Mutating a nanobody against a bacterial DUF1540 domain-containing protein

The target was a bacterial DUF1540 domain-containing protein: MDKPMVKIASCNVTDCSYNKHNSCHTMAITVGGPGDTCPNCDTYMHSNQKGGVMDVQGGIGACKVENCSYNQSLECTAQSVDVGVHESHPDCFTYKPK

The starting nanobody, numbered sequentially along its chain, was: QVQLVESGGGSAQPGGSLRLSCAVSGSIGDVNNLGWFRQAPGKQRELVARIIEAYGGINYADSVKGRFTISRDNGWNTVYLQSNSLKPEDSAVYYCNVVLSSYDGTYNERYWGQGTQVTVSS

Predicted starting complex, target first:
Amino acid sequence: MDKPMVKIASCNVTDCSYNKHNSCHTMAITVGGPGDTCPNCDTYMHSNQKGGVMDVQGGIGACKVENCSYNQSLECTAQSVDVGVHESHPDCFTYKPK
Amino acid sequence: QVQLVESGGGSAQPGGSLRLSCAVSGSIGDVNNLGWFRQAPGKQRELVARIIEAYGGINYADSVKGRFTISRDNGWNTVYLQSNSLKPEDSAVYYCNVVLSSYDGTYNERYWGQGTQVTVSS
Repeated sequence: MDKPMVKIASCNVTDCSYNKHNSCHTMAITVGGPGDTCPNCDTYMHSNQKGGVMDVQGGIGACKVENCSYNQSLECTAQSVDVGVHESHPDCFTYKPK
Repeated sequence: QVQLVESGGGSAQPGGSLRLSCAVSGSIGDVNNLGWFRQAPGKQRELVARIIEAYGGINYADSVKGRFTISRDNGWNTVYLQSNSLKPEDSAVYYCNVVLSSYDGTYNERYWGQGTQVTVSS
């Protein structure tokens, strides 16, 4: 019950409503989604409103990318995660195929 | 244990260039990504440039695109940042960062250098 959530060390998806100064300010993201060909940030949001909580560093809530070496029991085992833009969509850059 | 040592910082005039180097030593596992961050006084640390192994890609901050070029040698022993057309707003401490996968691939580790000062006069 007391397992610390893996934190997002950096995110350069600067058009995301939760991004400020290369930091994610939503509580947690989900990695992976429908189609599962990329380890996308499924929580990405582009809005006219800024979102998130200013003193929160976002973490990995769940990971649907089963072929990632850091995925054990649908949880991320990385010490920290980097998120960025790959081919016009936000992806987990820490992803490592088995 | 892994050690990162930055060099190449110093003073430059606006429009000038500096080439930063980061020497990586120690027991290096698989590199996940590596790059440069910077922090100016009173500001949060920000990404400058990084190379991502998984996609073979390079990310630059918007503020440095077209002016800065990141590269590395084939053995991941040295990563470089060629910083051209320098502006006073580029003044900061520049930090090298490396993210490595563990030997068995079940976790990663993040390492930082001590930083090198870049000062661009006005």

All structures and binding effects were predicted from computer models of the complex, and none was measured.

Design 1. N32M+T106W, made in the starting nanobody, was predicted to be deleterious. In CDR1, Asn32 had rested against target Thr94 and hydrogen-bonded to its backbone, while in CDR3 the backbone of Thr106 had bonded to target Thr77. The mutant could not be placed reliably on the target, so its contacts were unknown. Losing the amide or adding a bulky indole might each have been responsible. The starting nanobody remained the parent sequence, the best so far and the basis for further mutation.

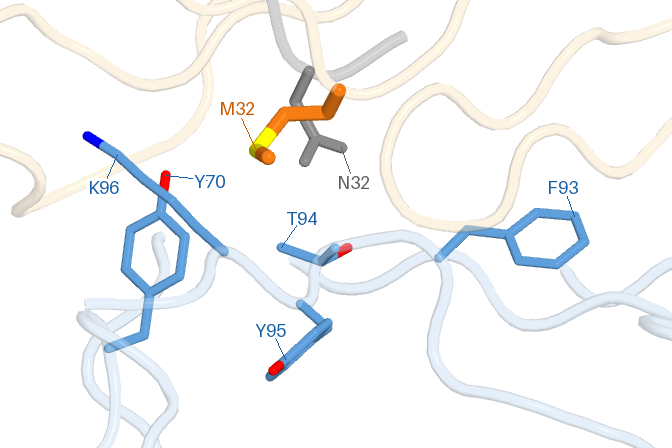
N32M near target Tyr70, Thr94 and Lys96, with the old side chain in gray, the new one in orange and target residues in blue. Throughout, dashed lines are the polar contacts of just the one model drawn; the description keeps to bonds found in a majority of the models.

Design 2. D30I+G105R gave a predicted loss and was discarded. Binder Asp30 had formed a salt bridge with target Lys96, which isoleucine cannot do, and binder Gly105 had only grazed target Ser69 and Tyr70. No dependable model of the new complex emerged. The missing negative charge was a plausible cause, although the two mutations were not separated.

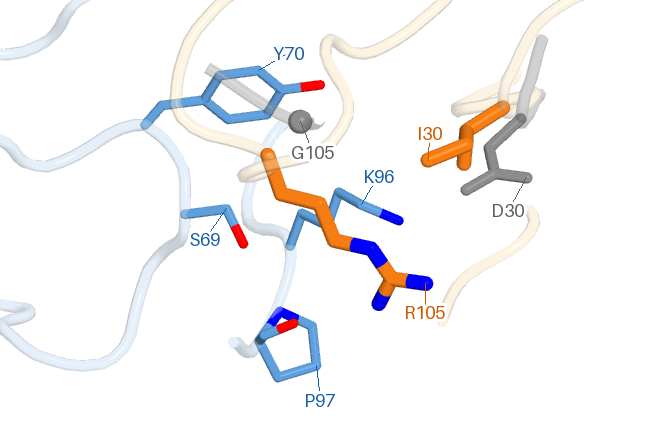
D30I+G105R laid onto the parent's pose, near target Ser69, Tyr70 and Lys96.

Design 3. With Y55F+Y107T, the modelled interface improved. Tyr55 in CDR2 had lain against target Pro39, His86, Asp91 and Phe93. Phenylalanine gave up the hydrogen bond to Asp91 but kept this packing and also reached target Tyr95, suggesting that the ring mattered more than its hydroxyl. In CDR3, Tyr107 had scarcely met target Tyr70 and Thr77, whereas the shorter threonine hydrogen-bonded to the target backbone at Thr77 and Gln79. Either change could have contributed, and the double mutant became the parent sequence.

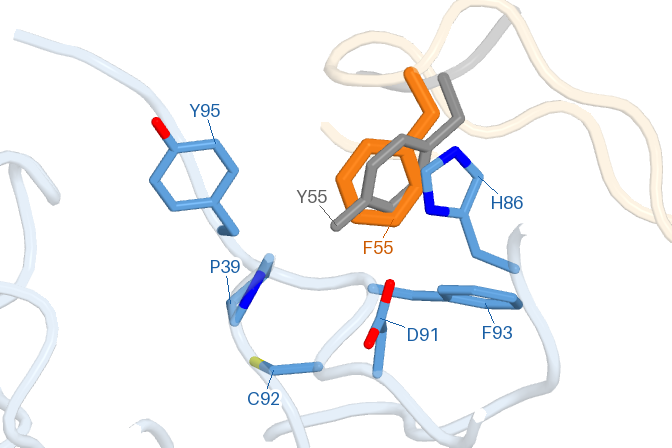
Y55F among target Pro39, His86, Asp91, Phe93 and Tyr95.

Design 4. R50S+E109P caused predicted affinity to fall sharply and was not kept. Arg50 in CDR2 had hydrogen-bonded to target Ser10 and lain against target Asp82 in a salt bridge. Glu109 in CDR3 had only brushed target Gln79. The mutant had no reliable binding geometry. Serine lacks both the reach and the charge of arginine, but proline could also have distorted the CDR3 backbone.

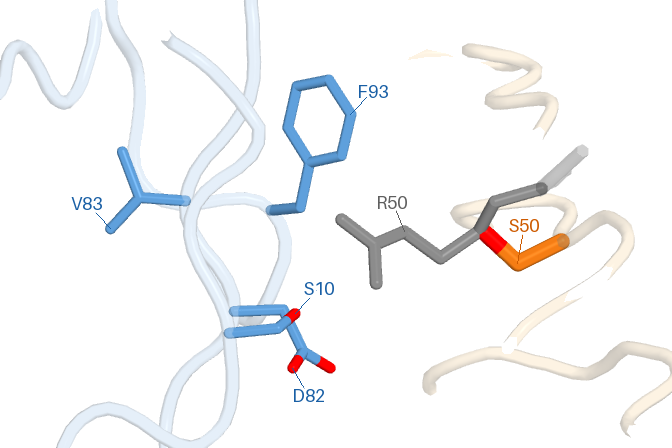
R50S beside target Ser10, Asp82, Val83 and Phe93.

Design 5. R50G+V99P was predicted to be strongly deleterious, and the parent sequence stood. Glycine removed the binder side chain that had engaged target Ser10 and Asp82, while proline replaced a CDR3 valine in marginal contact with Asp82. Again the complex could not be modelled with confidence. Both replacements of Arg50 pointed to a need for its salt bridge, but each came with a proline that might have done harm of its own.

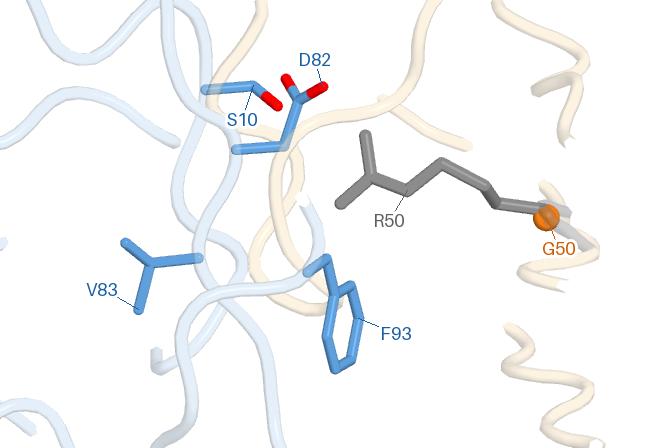
R50G superimposed on the parent's pose, with target Ser10, Asp82 and Phe93.

Design 6. D30E+G105R was predicted to be neutral and was not adopted. Binder Glu30 preserved the salt bridge to target Lys96 and packed against that lysine, while binder Arg105 settled against target Ser69. Design 2 had carried the same arginine, so its loss more probably arose from D30I, although the parent sequences differed.

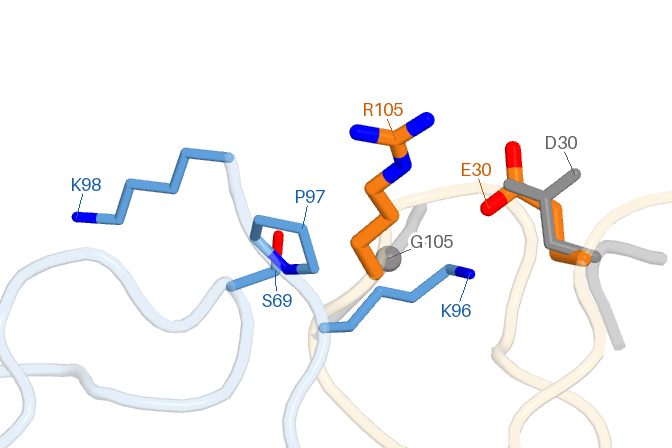
D30E+G105R with target Ser69, Lys96, Pro97 and Lys98.

Design 7. I52R+R110Y produced a large predicted loss and was dropped. Ile52 in CDR2 had made a hydrophobic contact with target Phe93, and Arg110 in CDR3 had supplied a hydrogen bond to target Ser80 and a salt bridge to target Asp82. With no trustworthy pose to inspect, two explanations remained open: a long, charged side chain had been put beside a nonpolar surface, and a positive charge had been taken from beside a carboxylate.

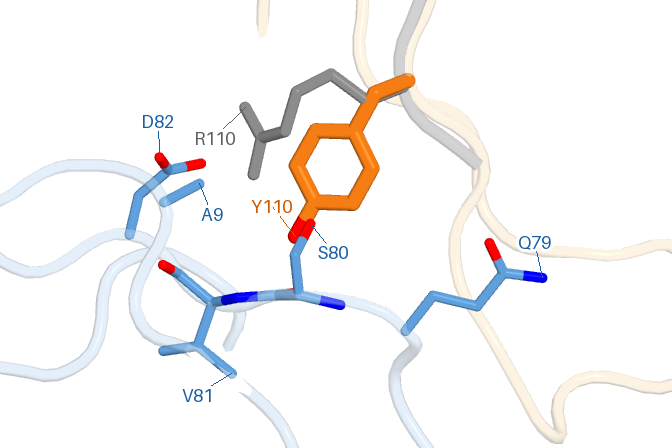
R110Y overlaid on the parent's pose, near target Ala9, Ser80 and Asp82.

Design 8. N32R+G105L was expected to hurt binding badly, leaving the parent sequence unchanged. Binder Asn32 had bonded to the backbone of target Thr94, and binder Gly105 had sat at the fringe of target Ser69 and Tyr70. The mutant's placement was uncertain. Like methionine in design 1, arginine may have been too long for a site suited to a small amide, though leucine could have shared the blame.

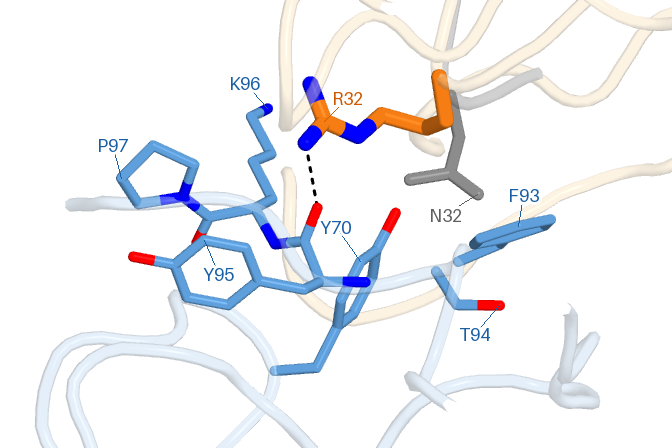
N32R near target Tyr70 and the segment from Phe93 to Pro97.

Design 9. With I52V+G57L, predicted affinity rose markedly. Within CDR2, the smaller Val52 still touched target Phe93, and Leu57 packed against target His86, where glycine had made no lasting contact. Binder Arg50 shifted its packing from target Asp82 to Phe93 and gained a bond to the backbone of target Val83. Binder Asn32 exchanged its bond to the target's Thr94 backbone for one to Tyr70. Fuller nonpolar coverage of His86 and Phe93 was a reasonable explanation, though neither mutation was tested alone. Both entered the parent sequence.

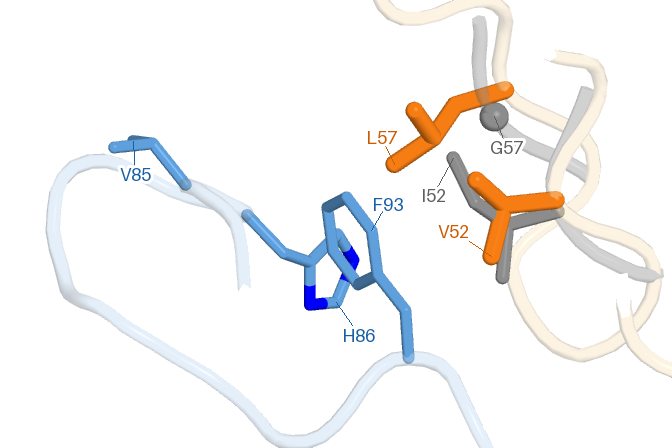
I52V+G57L beside target Val85, His86 and Phe93.

Design 10. N33D+R110N was predicted to be severely deleterious and was set aside. Both binder residues had engaged target Asp82, Asn33 of CDR1 through a hydrogen bond and Arg110 through a salt bridge. Arg110 had also contacted target Ala9 and Ser80. No convincing complex was obtained, but electrostatics offered a likely reason, since the pair added a negative charge next to Asp82 while removing a positive one.

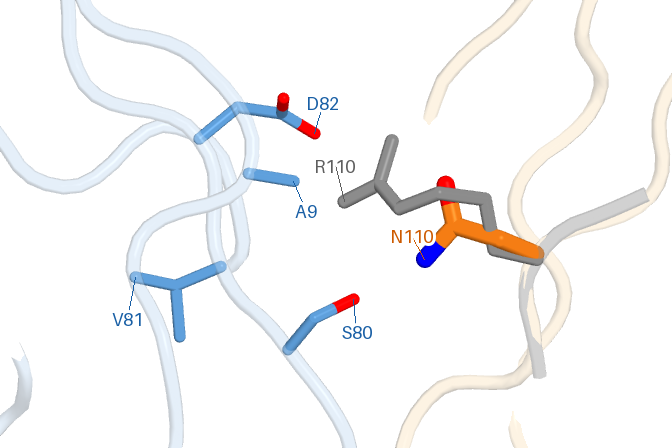
R110N placed on the parent's pose, with target Ala9, Ser80 and Asp82.

Design 11. I58A+N108T was predicted to be beneficial and became the new parent sequence. Position 58 in CDR2 had no persistent target contact before or after. In CDR3, Thr108 retained asparagine's packing against target Tyr70 and Ala78 and its bond to the backbone of target Gln79, but lost the one to Ser80. Elsewhere, binder Leu57 reached target Phe93, binder Ser101 bonded to target Lys96, and binder Asn32 switched back from target Tyr70 to the Thr94 backbone. Binder Arg50 lost its bond to target Val83, and binder Asp30 its packing against Lys96, though that salt bridge survived. These mixed changes did not clearly explain the gain.

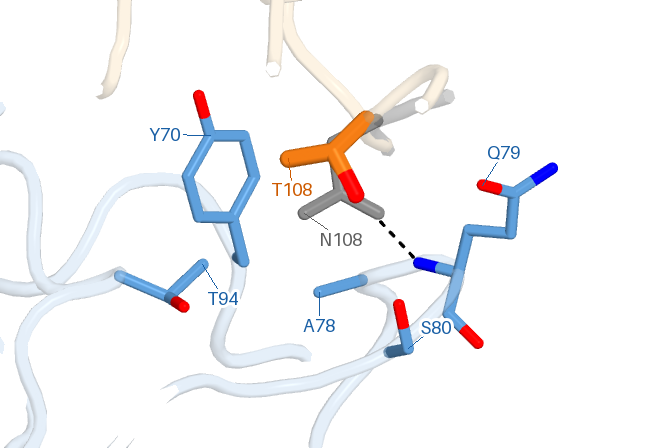
N108T among target Tyr70, Ala78, Gln79 and Ser80.

Design 12. With D30S+F55N, the modelled interface deteriorated greatly, and the pair was rejected. Binder Ser30 no longer held target Lys96. Binder Asn55 left the patch of target Pro39, His86, Asp91, Phe93 and Tyr95 and merely skimmed target Asn22. The nanobody shifted, also losing the contacts of its Ala54, Asn59 and Ser101 with target Tyr95, Asn12 and Lys96, respectively. Removing the ring and the charge together appeared to have unseated it.

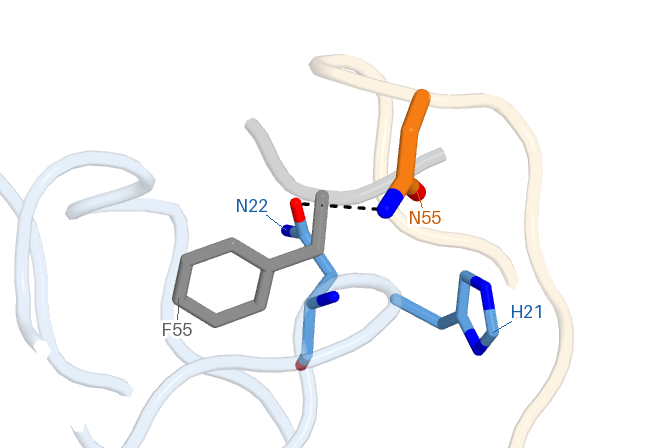
F55N near target His21 and Asn22, with the parent binder laid onto the new pose.

Design 13. S101D+Y103P left predicted affinity about level and was not carried forward. In CDR3, Ser101 had hydrogen-bonded to target Tyr70 and Lys96. Aspartate kept the bond to Tyr70 and met Lys96 through packing and a salt bridge. Binder position 103 made no steady contact as either residue, and binder Asn59 gained a bond to the backbone of target Val85. The new salt bridge may have added little because binder Asp30 already paired with that lysine.

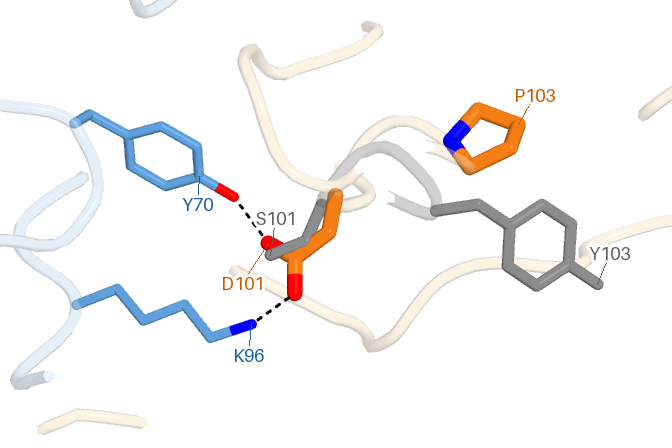
S101D+Y103P with target Tyr70 and Lys96.

Design 14. S101D+E109Y brought neither a predicted gain nor a loss, so the parent sequence was retained. Binder Asp101 again paired with target Lys96 and bonded to target Tyr70, which also gained a bond from the backbone of binder Thr107. Binder Tyr109, like the glutamate before it, hardly touched target Gln79. Extra polar contacts need not pay, since the groups involved must give up interactions with water.

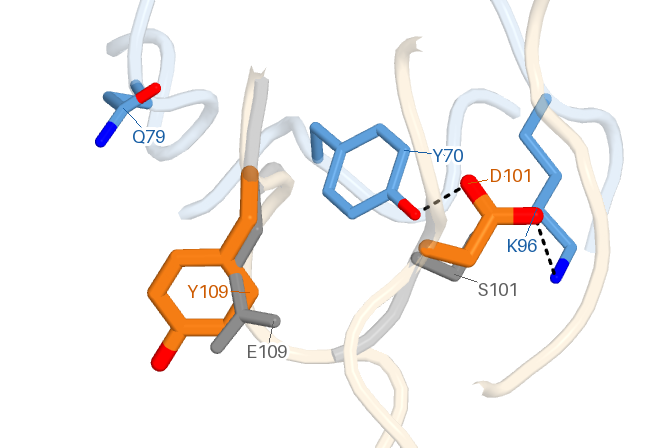
S101D+E109Y near target Tyr70, Gln79 and Lys96.

Design 15. G56N+E109Y was expected neither to help nor to hurt, and it was not kept. Neither glycine nor asparagine at position 56 in CDR2 engaged the target consistently, and binder Tyr109 remained at the edge of target Gln79. Both positions seemed peripheral enough to tolerate these side chains.

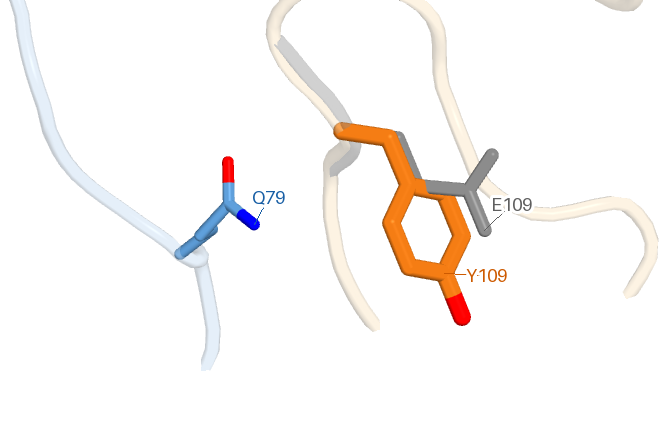
E109Y beside target Gln79.

Design 16. For S101R+G105Y, predicted affinity fell steeply, and the parent sequence stayed in place. Binder Ser101 had bonded to target Tyr70 and Lys96, with binder Gly105 lightly touching target Ser69 and Tyr70. The mutant could not be positioned with any certainty. Since serine and aspartate were both accepted at 101, arginine may have crowded the site or repelled Lys96, although an effect of the tyrosine could not be excluded.

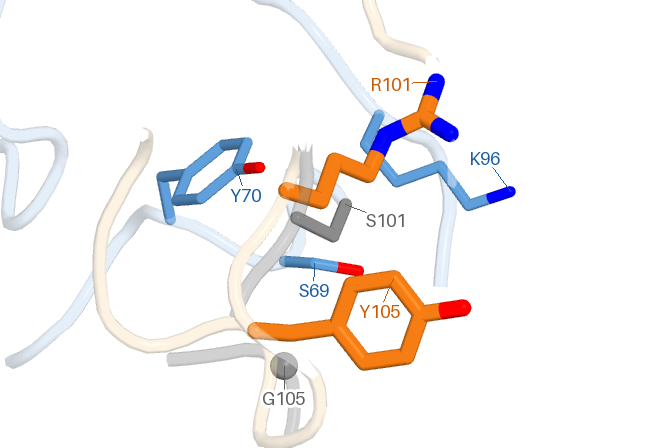
S101R+G105Y with target Ser69, Tyr70 and Lys96.

Design 17. T107Y+T108I led to a large predicted loss and was discarded. The two binder threonines had hydrogen-bonded to the target backbone, Thr107 at Thr77 and Gln79, and Thr108 at Gln79. Their replacements offered only packing, Tyr107 against target Gln79 and Ile108 against target Tyr70, Ala78 and Thr94. Binder Phe37, Leu57 and Ser101 also lost contacts with target Ser10, Phe93 and Lys96, respectively. Bulk apparently could not substitute for hydrogen bonds along this target loop.

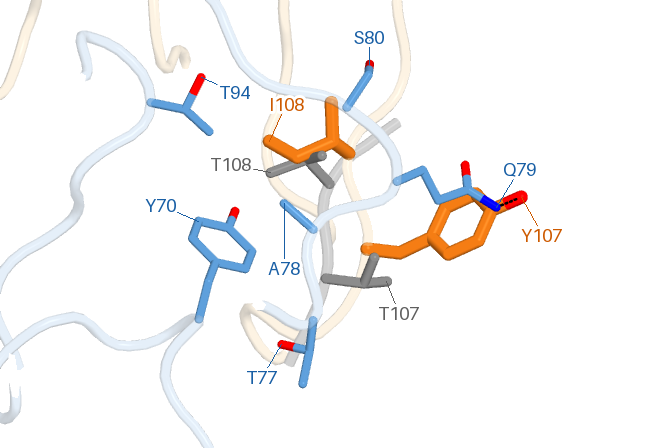
T107Y+T108I near target Tyr70, Thr77, Ala78, Gln79 and Thr94.

The best sequence overall was design 11, which carried I52V+Y55F+G57L+I58A+Y107T+N108T and showed a large predicted gain over the start, with a confidently modelled interface: QVQLVESGGGSAQPGGSLRLSCAVSGSIGDVNNLGWFRQAPGKQRELVARIVEAFGLANYADSVKGRFTISRDNGWNTVYLQSNSLKPEDSAVYYCNVVLSSYDGTTTERYWGQGTQVTVSS

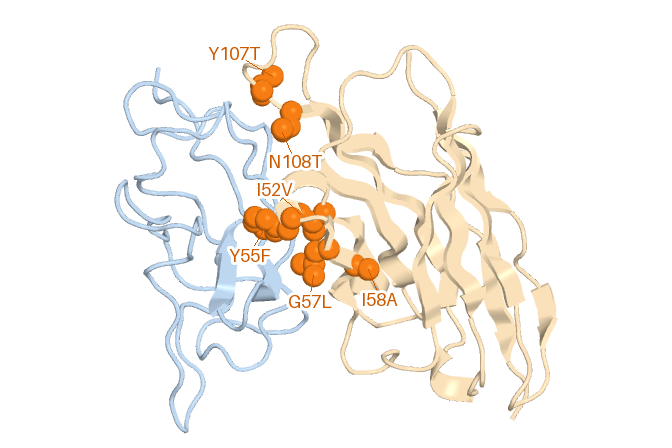
The whole final complex, with the target in pale blue, the binder in pale orange and side chains that differ from the start as orange spheres.

Because mutations came in pairs, the preferences of individual positions remained inferences. On the target surface around His86, Phe93 and Tyr95, the predictions favored a nonpolar CDR2, with an aromatic ring at 55 supported by valine at 52 and leucine at 57. Around target Asp82, they favored keeping the positive charges of binder Arg50 and Arg110 and the neutral amide of Asn33. The target loop from Thr77 to Gln79 was best matched by small hydrogen-bonding residues, the threonines at binder 107 and 108, and the backbone of target Thr94 by binder Asn32. Target Lys96 was suited by an acidic side chain at binder 30 and by serine or aspartate at 101.

The predictions disfavored designs that removed the charges at binder 30, 50 or 110, lost the ring at 55, put an acid at 33, placed long side chains at 32, 52 or 101, or traded the two threonines for bulkier residues. Proline at 99 or 109 and leucine or tyrosine at 105 appeared only in designs with large predicted losses, so they too called for caution.